Client: How does a small protein grip a β-sheet where oily side chains lie among charged ones, and where backbone groups also need hydrogen-bond partners? My target is a DUF1425 domain-containing protein from Gammaproteobacteria, and my binder is a 63-residue miniprotein.

The target sequence: MKRLITMVMLGLLLAGCAMQPPRSELYDREELKVDREVQFGLVVTELFQERLRQPSGDSLLQVAFAVEGRSDTRFGWKVTWFNASGMEVPGVGRGYREARVLPEQNRFFKATAPHPSVESFQLHLREMR

The starting binder: QHHRQYSRRALARFYLLLDRLQQQLQEAGGAPFNFEVQEYTYEELMALREKYREIFPEEFADQ

Modelled complex:
């Protein structure tokens, strides 16, 4: 009797945890910052980086990400670029880019580093004001 | 037009590949590229992927 009730309570607790949205390991990456206000309206589902070889022989870091809408959500996004020393490499356009996603809609975004010296990035999604 | 459901991961990876494929097409005398579209919907990116799959099937052989 007591063990059966305990197993049922443990099962309910496990079911409760399973009913929460799965946490993506993507959100543990240091490159990704999604403000909590935005997380109610969307989820970032993919984040990739690769270097694009230029005809000049140089390469530029590119970042692509995908979002899925939970609700009709307007948000701002920005990629900050860093060189090997960890210093910011400024790009053209310093503000957040405005975007919108509808419920269950998937949208894909890409940004290209402004200079071959860029070696890392941070992507930030924030609530649009 | 009936599109297969591709994973979001495959589409995001294709989106990074897109600029290279457009460069290859331009070098072969195709239409100009280097457009700066900053975002695509799933359906738009899927349609574009299918176009490039027909042109460069070897780039998608593991799909």

Consultant: It has to cover the nonpolar surface while accommodating the polar groups. Your binder lays its first helix across the sheet and pairs a short strand with the target's backbone. All the structures and binding effects I describe come from computation, not from laboratory measurement. Each variant is compared with the parent, the best design up to that point.

Client: In the binder's first helix, Asp19 hydrogen-bonds to the target's Gln62 and forms a salt bridge with its Lys110. What does p.Asp19Tyr do?

Consultant: It is predicted to weaken binding. The variant has no reliable docked arrangement, so its contacts are unknown. Tyrosine is bulkier and uncharged, and losing the negative partner for the target's lysine is a plausible cause.

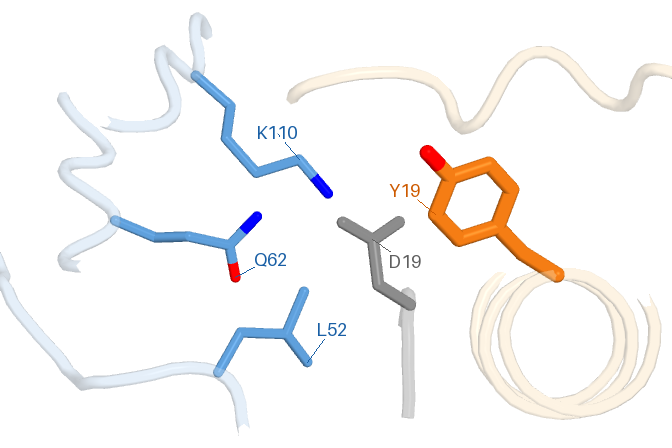
The p.Asp19Tyr variant is laid onto the parent's pose near target Leu52, Gln62 and Lys110, with the old side chain gray, the new one orange and target residues blue. Dashes in these pictures mark polar contacts in a single prediction; some don't hold up in repeat predictions, and the text doesn't count them.

Client: Tyr15, on the same helix, rests against target Phe108, Phe109 and Lys110, with a backbone hydrogen bond to that lysine. How does p.Tyr15His fare?

Consultant: Predicted binding is weaker, and the placement of the binder is uncertain. Histidine keeps a ring but is more polar, which may suit this largely nonpolar patch poorly.

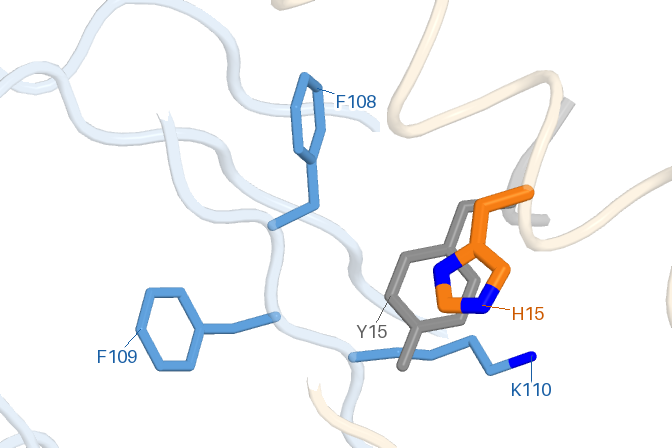
The p.Tyr15His variant is overlaid on the parent's pose beside target Phe108, Phe109 and Lys110.

Client: What about p.Ala12Met? That helix alanine touches the target's Glu46, Phe48 and Phe108.

Consultant: The substitution is predicted to be neutral. Methionine keeps those neighbors and reaches target Ala64, Phe65 and Ala66, so there is room here. Meanwhile, binder Arg8 loses its hydrogen bond to target Asn106, and binder Gln38 stops packing against target Arg97. Gains and losses may cancel.

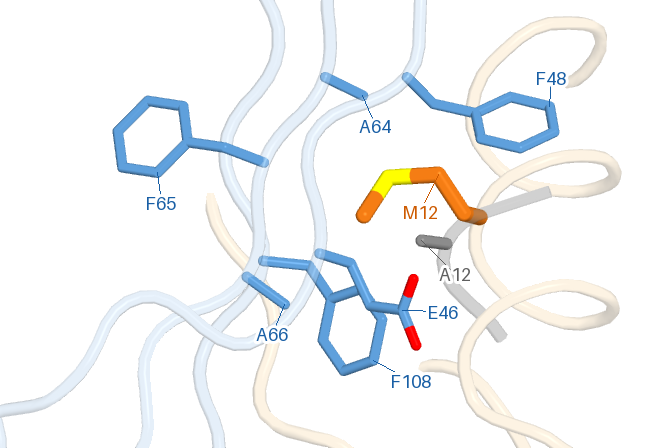
The p.Ala12Met substitution is shown with target Glu46, Phe48, Ala64, Phe65, Ala66 and Phe108.

Client: Arg13, next along the helix, makes a salt bridge with target Glu50. What happens with p.Arg13Ala?

Consultant: This is predicted to be deleterious, with no dependable model of the complex. Alanine removes both the charge and most of the side chain, and this variant alone cannot tell us which matters.

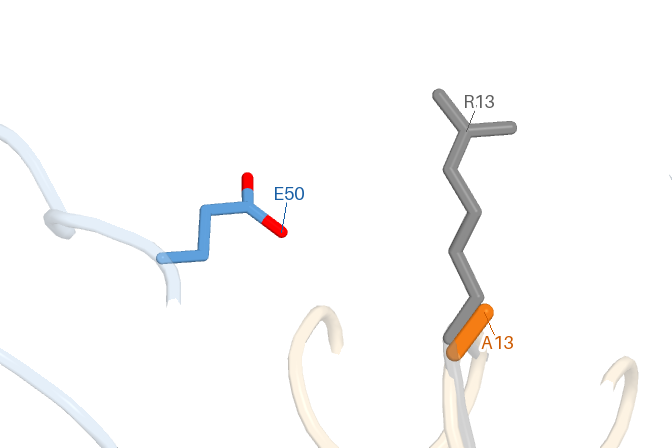
Target Glu50 appears beside the p.Arg13Ala substitution.

Client: In the binder's strand, Tyr40 pairs backbone to backbone with target Phe108. How does p.Tyr40Phe compare?

Consultant: Predicted binding is essentially unchanged. The backbone hydrogen bond persists, and the hydroxyl appears dispensable. The starting design remains the parent.

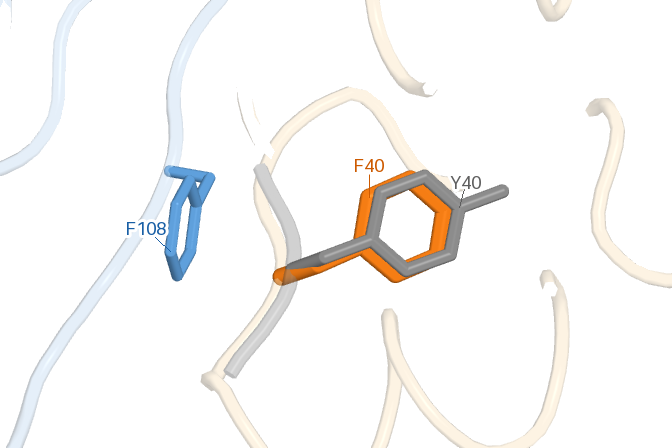
The p.Tyr40Phe substitution is drawn next to target Phe108.

Client: Back on the first helix, Leu16 lies against target Phe48, Glu50, Gln62, Ala64 and Lys110. What is the effect of p.Leu16Glu?

Consultant: It is predicted to weaken binding, and no trustworthy pose emerges. A carboxylate would be costly to bury against phenylalanine and alanine, and the target's Glu50 could repel it, despite the lysine nearby.

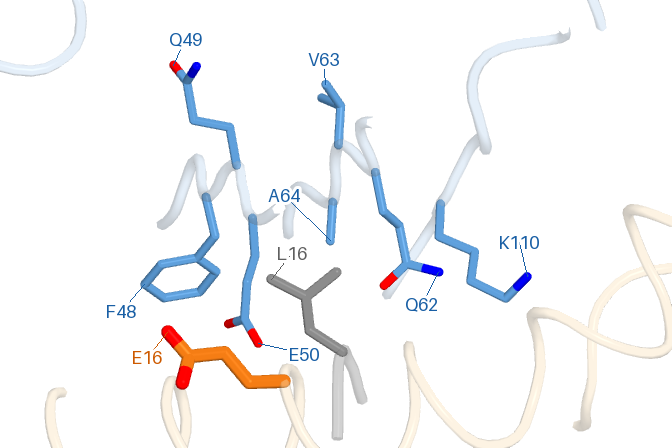
The p.Leu16Glu substitution is shown among target residues including Phe48, Glu50, Gln62, Ala64 and Lys110.

Client: And p.Tyr15Glu, replacing the tyrosine that covers target Phe108, Phe109 and Lys110?

Consultant: Predicted binding is weaker here too, with the docking unresolved. Glutamate could in principle pair with the lysine, but it covers nonpolar surface badly. Together with histidine, it suggests that this position dislikes added polarity.

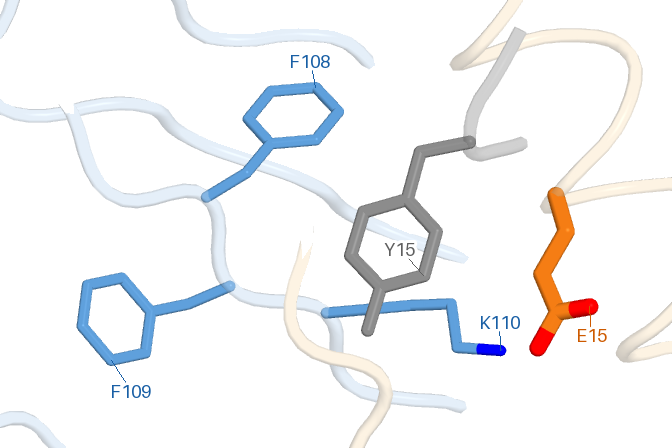
Target Phe108, Phe109 and Lys110 surround the p.Tyr15Glu substitution.

Client: Leu11 in the first helix also touches target Phe108. What comes of p.Leu11Phe?

Consultant: The substitution is predicted to be deleterious. Without a credible pose I can only infer why: a rigid ring may not fit the space that leucine fills, although both are hydrophobic.

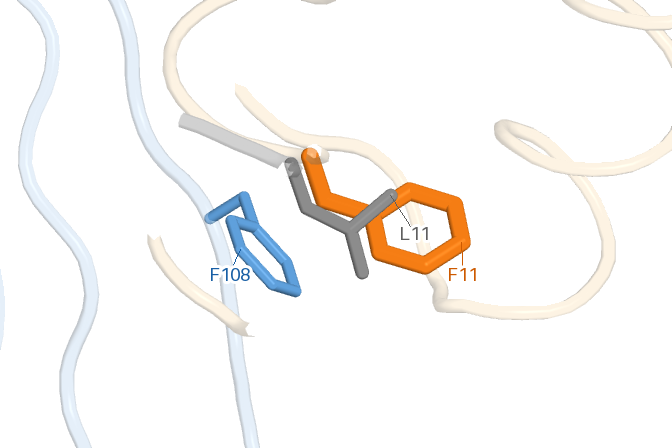
The p.Leu11Phe substitution is pictured with target Phe108.

Client: Arg8, early in that helix, packs against target Thr45, Glu46 and Phe108, forms a salt bridge with Glu68 and hydrogen-bonds to Asn106. What about p.Arg8Phe?

Consultant: Predicted binding is weaker, and the binder's position is in doubt. Arginine offers a hydrocarbon stem for packing and a charged tip for polar partners. Phenylalanine could imitate only the stem, which probably fails to satisfy this acidic corner.

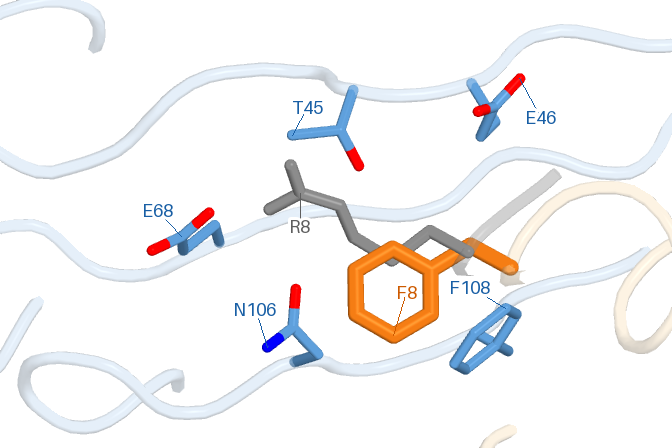
The p.Arg8Phe substitution is shown with target Thr45, Glu46, Glu68, Asn106 and Phe108.

Client: Thr41, in the binder's strand, only grazes target Gln105, Asn106, Arg107 and Phe108. Does p.Thr41Leu matter?

Consultant: It is predicted to weaken binding, leaving no well-defined complex. Such faint contacts do not explain that. Threonine favors strands and often caps a following helix, so the cost may lie in the binder's own shape.

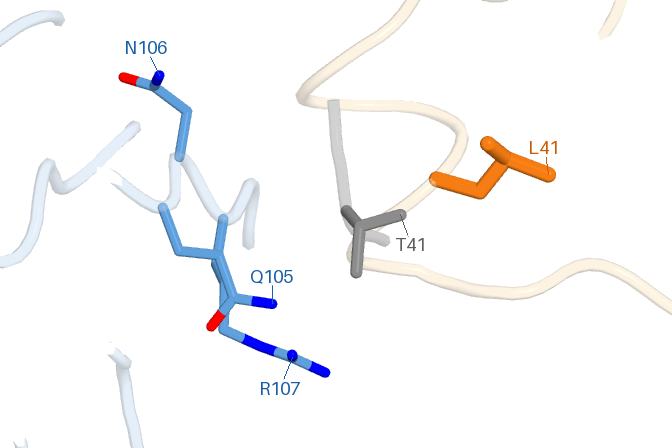
The p.Thr41Leu variant is superimposed on the parent's pose near target Gln105, Asn106 and Arg107.

Client: From the binder's second helix, Leu45 reaches target Phe108. How does p.Leu45Phe do?

Consultant: It is predicted to be deleterious, again without a reliable placement. As at binder position 11, the space around that target ring may be too tight for another aromatic side chain.

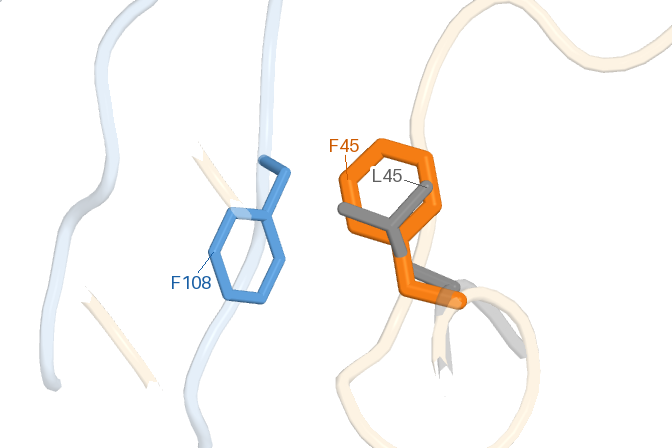
Target Phe108 is drawn beside the p.Leu45Phe substitution.

Client: Consider p.Arg13Val, at the helix arginine that pairs with target Glu50.

Consultant: Predicted binding stays about the same, so the parent is kept. Valine packs against target Phe48. Elsewhere, binder Arg9 loses its salt bridge to target Glu46, and binder Leu16 and Gln38 lose contact with target Glu50 and Arg97, respectively. The charge at position 13 therefore seems dispensable if the replacement supplies some packing, which alanine may be too small to do.

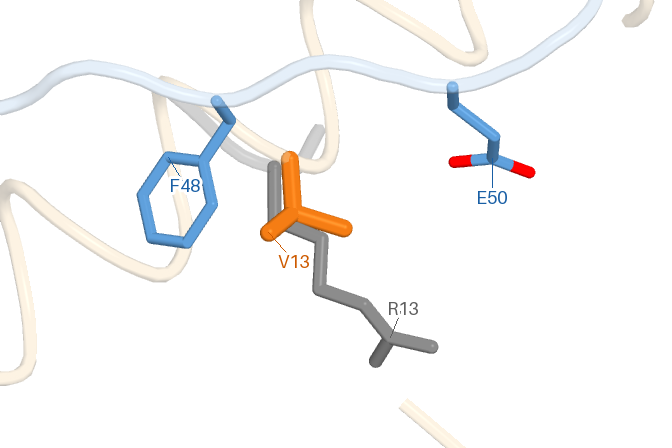
The p.Arg13Val substitution is shown with target Phe48 and Glu50.

Client: What does p.Ala12Ile do, where the helix alanine meets target Glu46, Phe48 and Phe108?

Consultant: It is predicted to strengthen binding, and this variant becomes the parent. Isoleucine retains those contacts and adds target Ala64 and Phe65. Methionine reaches them too, without a predicted benefit, so reach alone is not the explanation. A compact, branched side chain may fill the hollow with less flexibility to lose and less disturbance to its neighbors.

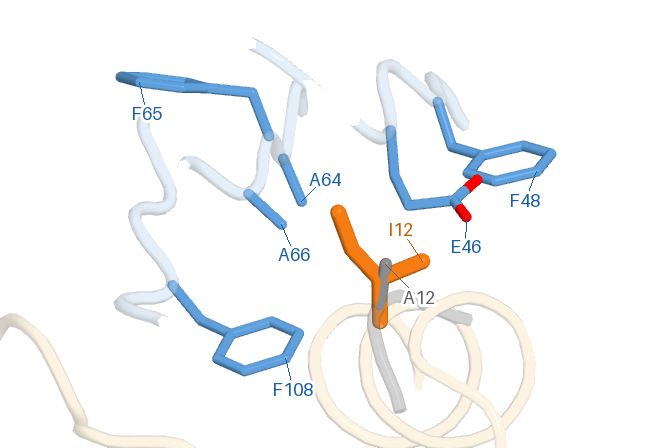
The p.Ala12Ile substitution sits among target Glu46, Phe48, Ala64, Phe65, Ala66 and Phe108.

Client: With Ile12 in place, what about p.Tyr15Leu? The tyrosine touches target Phe108, Phe109 and Lys110, and has the backbone hydrogen bond to Lys110.

Consultant: Predicted binding is stronger, and Leu15 is carried forward with Ile12. Leucine keeps the same partners and the hydrogen bond, while binder Arg13 slips off target Phe48, so the contacts do not account for the gain. Given histidine and glutamate, I infer that the position wants a nonpolar side chain but needs no ring. Leucine also suits a helix well.

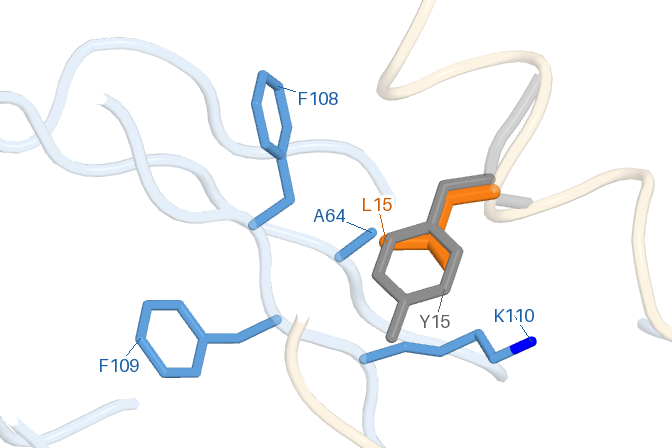
The p.Tyr15Leu substitution is shown with target Ala64, Phe108, Phe109 and Lys110.

Client: In this parent, helix residue Leu16 contacts target Phe48, Glu50, Gln62 and Ala64. How does p.Leu16Phe compare?

Consultant: It is predicted to be neutral and is not kept. The ring adds target Gln49. Binder Arg8 gains a salt bridge to target Glu46 but stops packing against Asn106, binder Val37 meets target Trp77 and Arg97, and binder Leu15 leaves target Phe108. This looks like an even trade, at a position that tolerates nonpolar bulk better than negative charge.

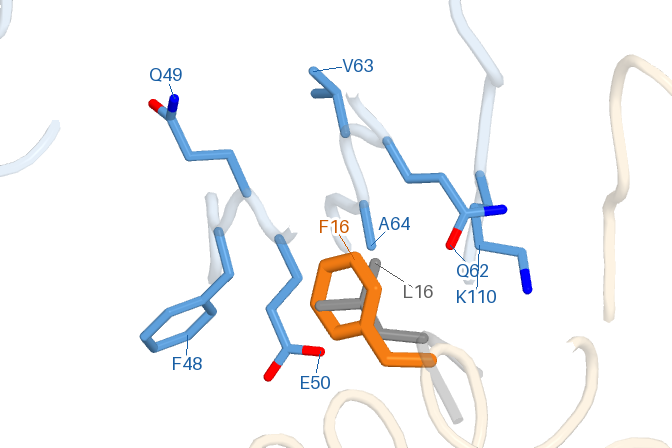
The p.Leu16Phe substitution appears among target residues including Phe48, Gln49, Glu50, Gln62 and Ala64.

Client: And p.Tyr40Leu, at the strand residue whose backbone pairs with target Phe108?

Consultant: Predicted binding is much weaker. The backbone hydrogen bond survives, and binder Leu16 loses contact with target Glu50, which hardly explains so large a drop. Since phenylalanine is tolerated in the starting design, the aromatic ring may support the strand or the binder's core in a way leucine cannot.

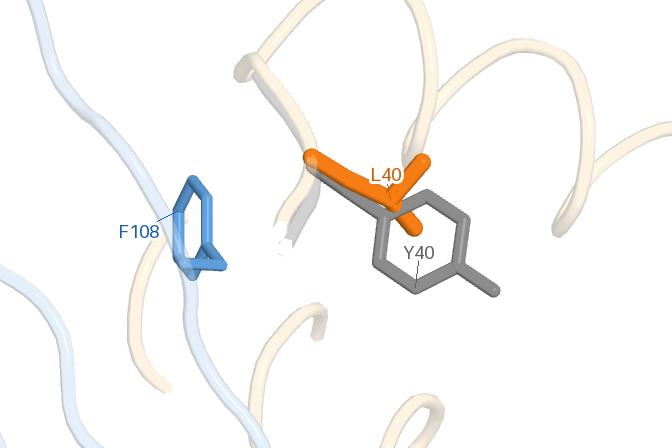
The p.Tyr40Leu substitution is pictured beside target Phe108.

Client: Asn34 lies in a binder loop and has no lasting contact with the target. What is the effect of p.Asn34Leu?

Consultant: It is predicted to be beneficial, and the variant becomes the parent. Leucine makes no lasting target contact either. However, binder Glu36 gains a backbone-to-backbone hydrogen bond with target Thr112, and binder Val37 packs against target Trp77 and Arg97. The effect is probably indirect, with the loop settling into a shape that extends the strand pairing.

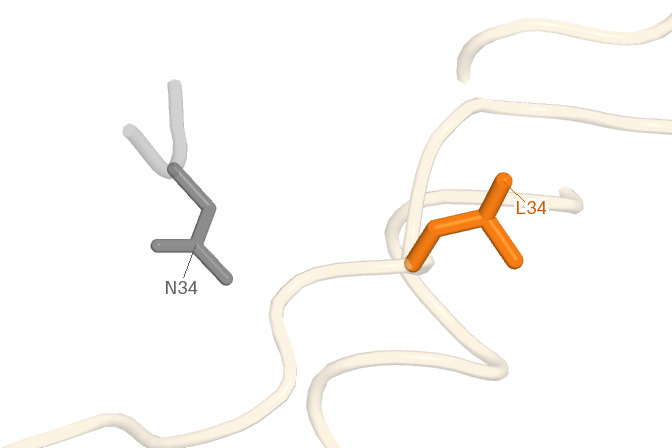
For p.Asn34Leu, the previous binder is laid onto the new pose, with no target residue close enough to be drawn.

Client: Which design comes out best overall?

Consultant: The one combining p.Ala12Ile, p.Tyr15Leu and p.Asn34Leu. Its predicted binding is much stronger than that of the starting design, and its interface is modelled with confidence.

Its sequence: QHHRQYSRRALIRFLLLLDRLQQQLQEAGGAPFLFEVQEYTYEELMALREKYREIFPEEFADQ

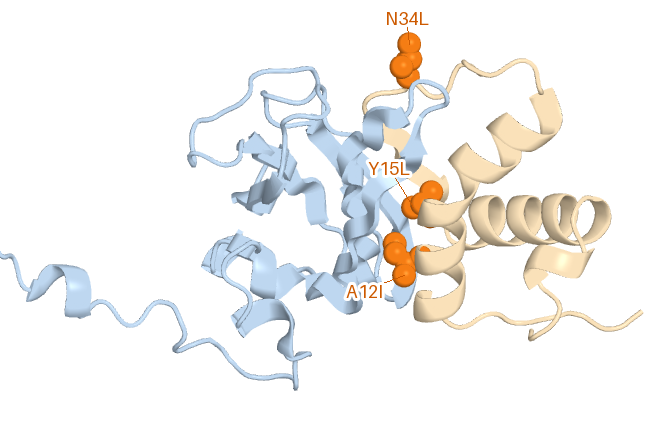
The whole final complex is shown with the target pale blue, the binder pale orange and the side chains that differ from the start as orange spheres.

Client: So what does this target want from a binder?

Consultant: The predictions favor a nonpolar helix face over the target's Phe48, Ala64 and Phe108. On the binder, that means compact, branched isoleucine at 12, leucine at 15, and leucine or phenylalanine at 16. Binder positions 11 and 45, both against the target's Phe108, do better with leucine than with phenylalanine.

Around that center, they favor keeping binder Arg8 for target Glu68 and Asn106, and binder Asp19 for target Gln62 and Lys110. Binder position 13 accepts arginine or valine.

The other anchor is backbone pairing, from binder Glu36, Gln38, Tyr40 and Tyr42 to target Thr112, Lys110, Phe108 and Asn106, respectively. It appears best supported by an aromatic ring at binder position 40, threonine at 41 and leucine in the loop at 34.

The predictions argue against histidine or glutamate at binder position 15, glutamate at 16, alanine at 13, aromatic replacements for the charges at 8 and 19, and leucine at 41 or, especially, at 40.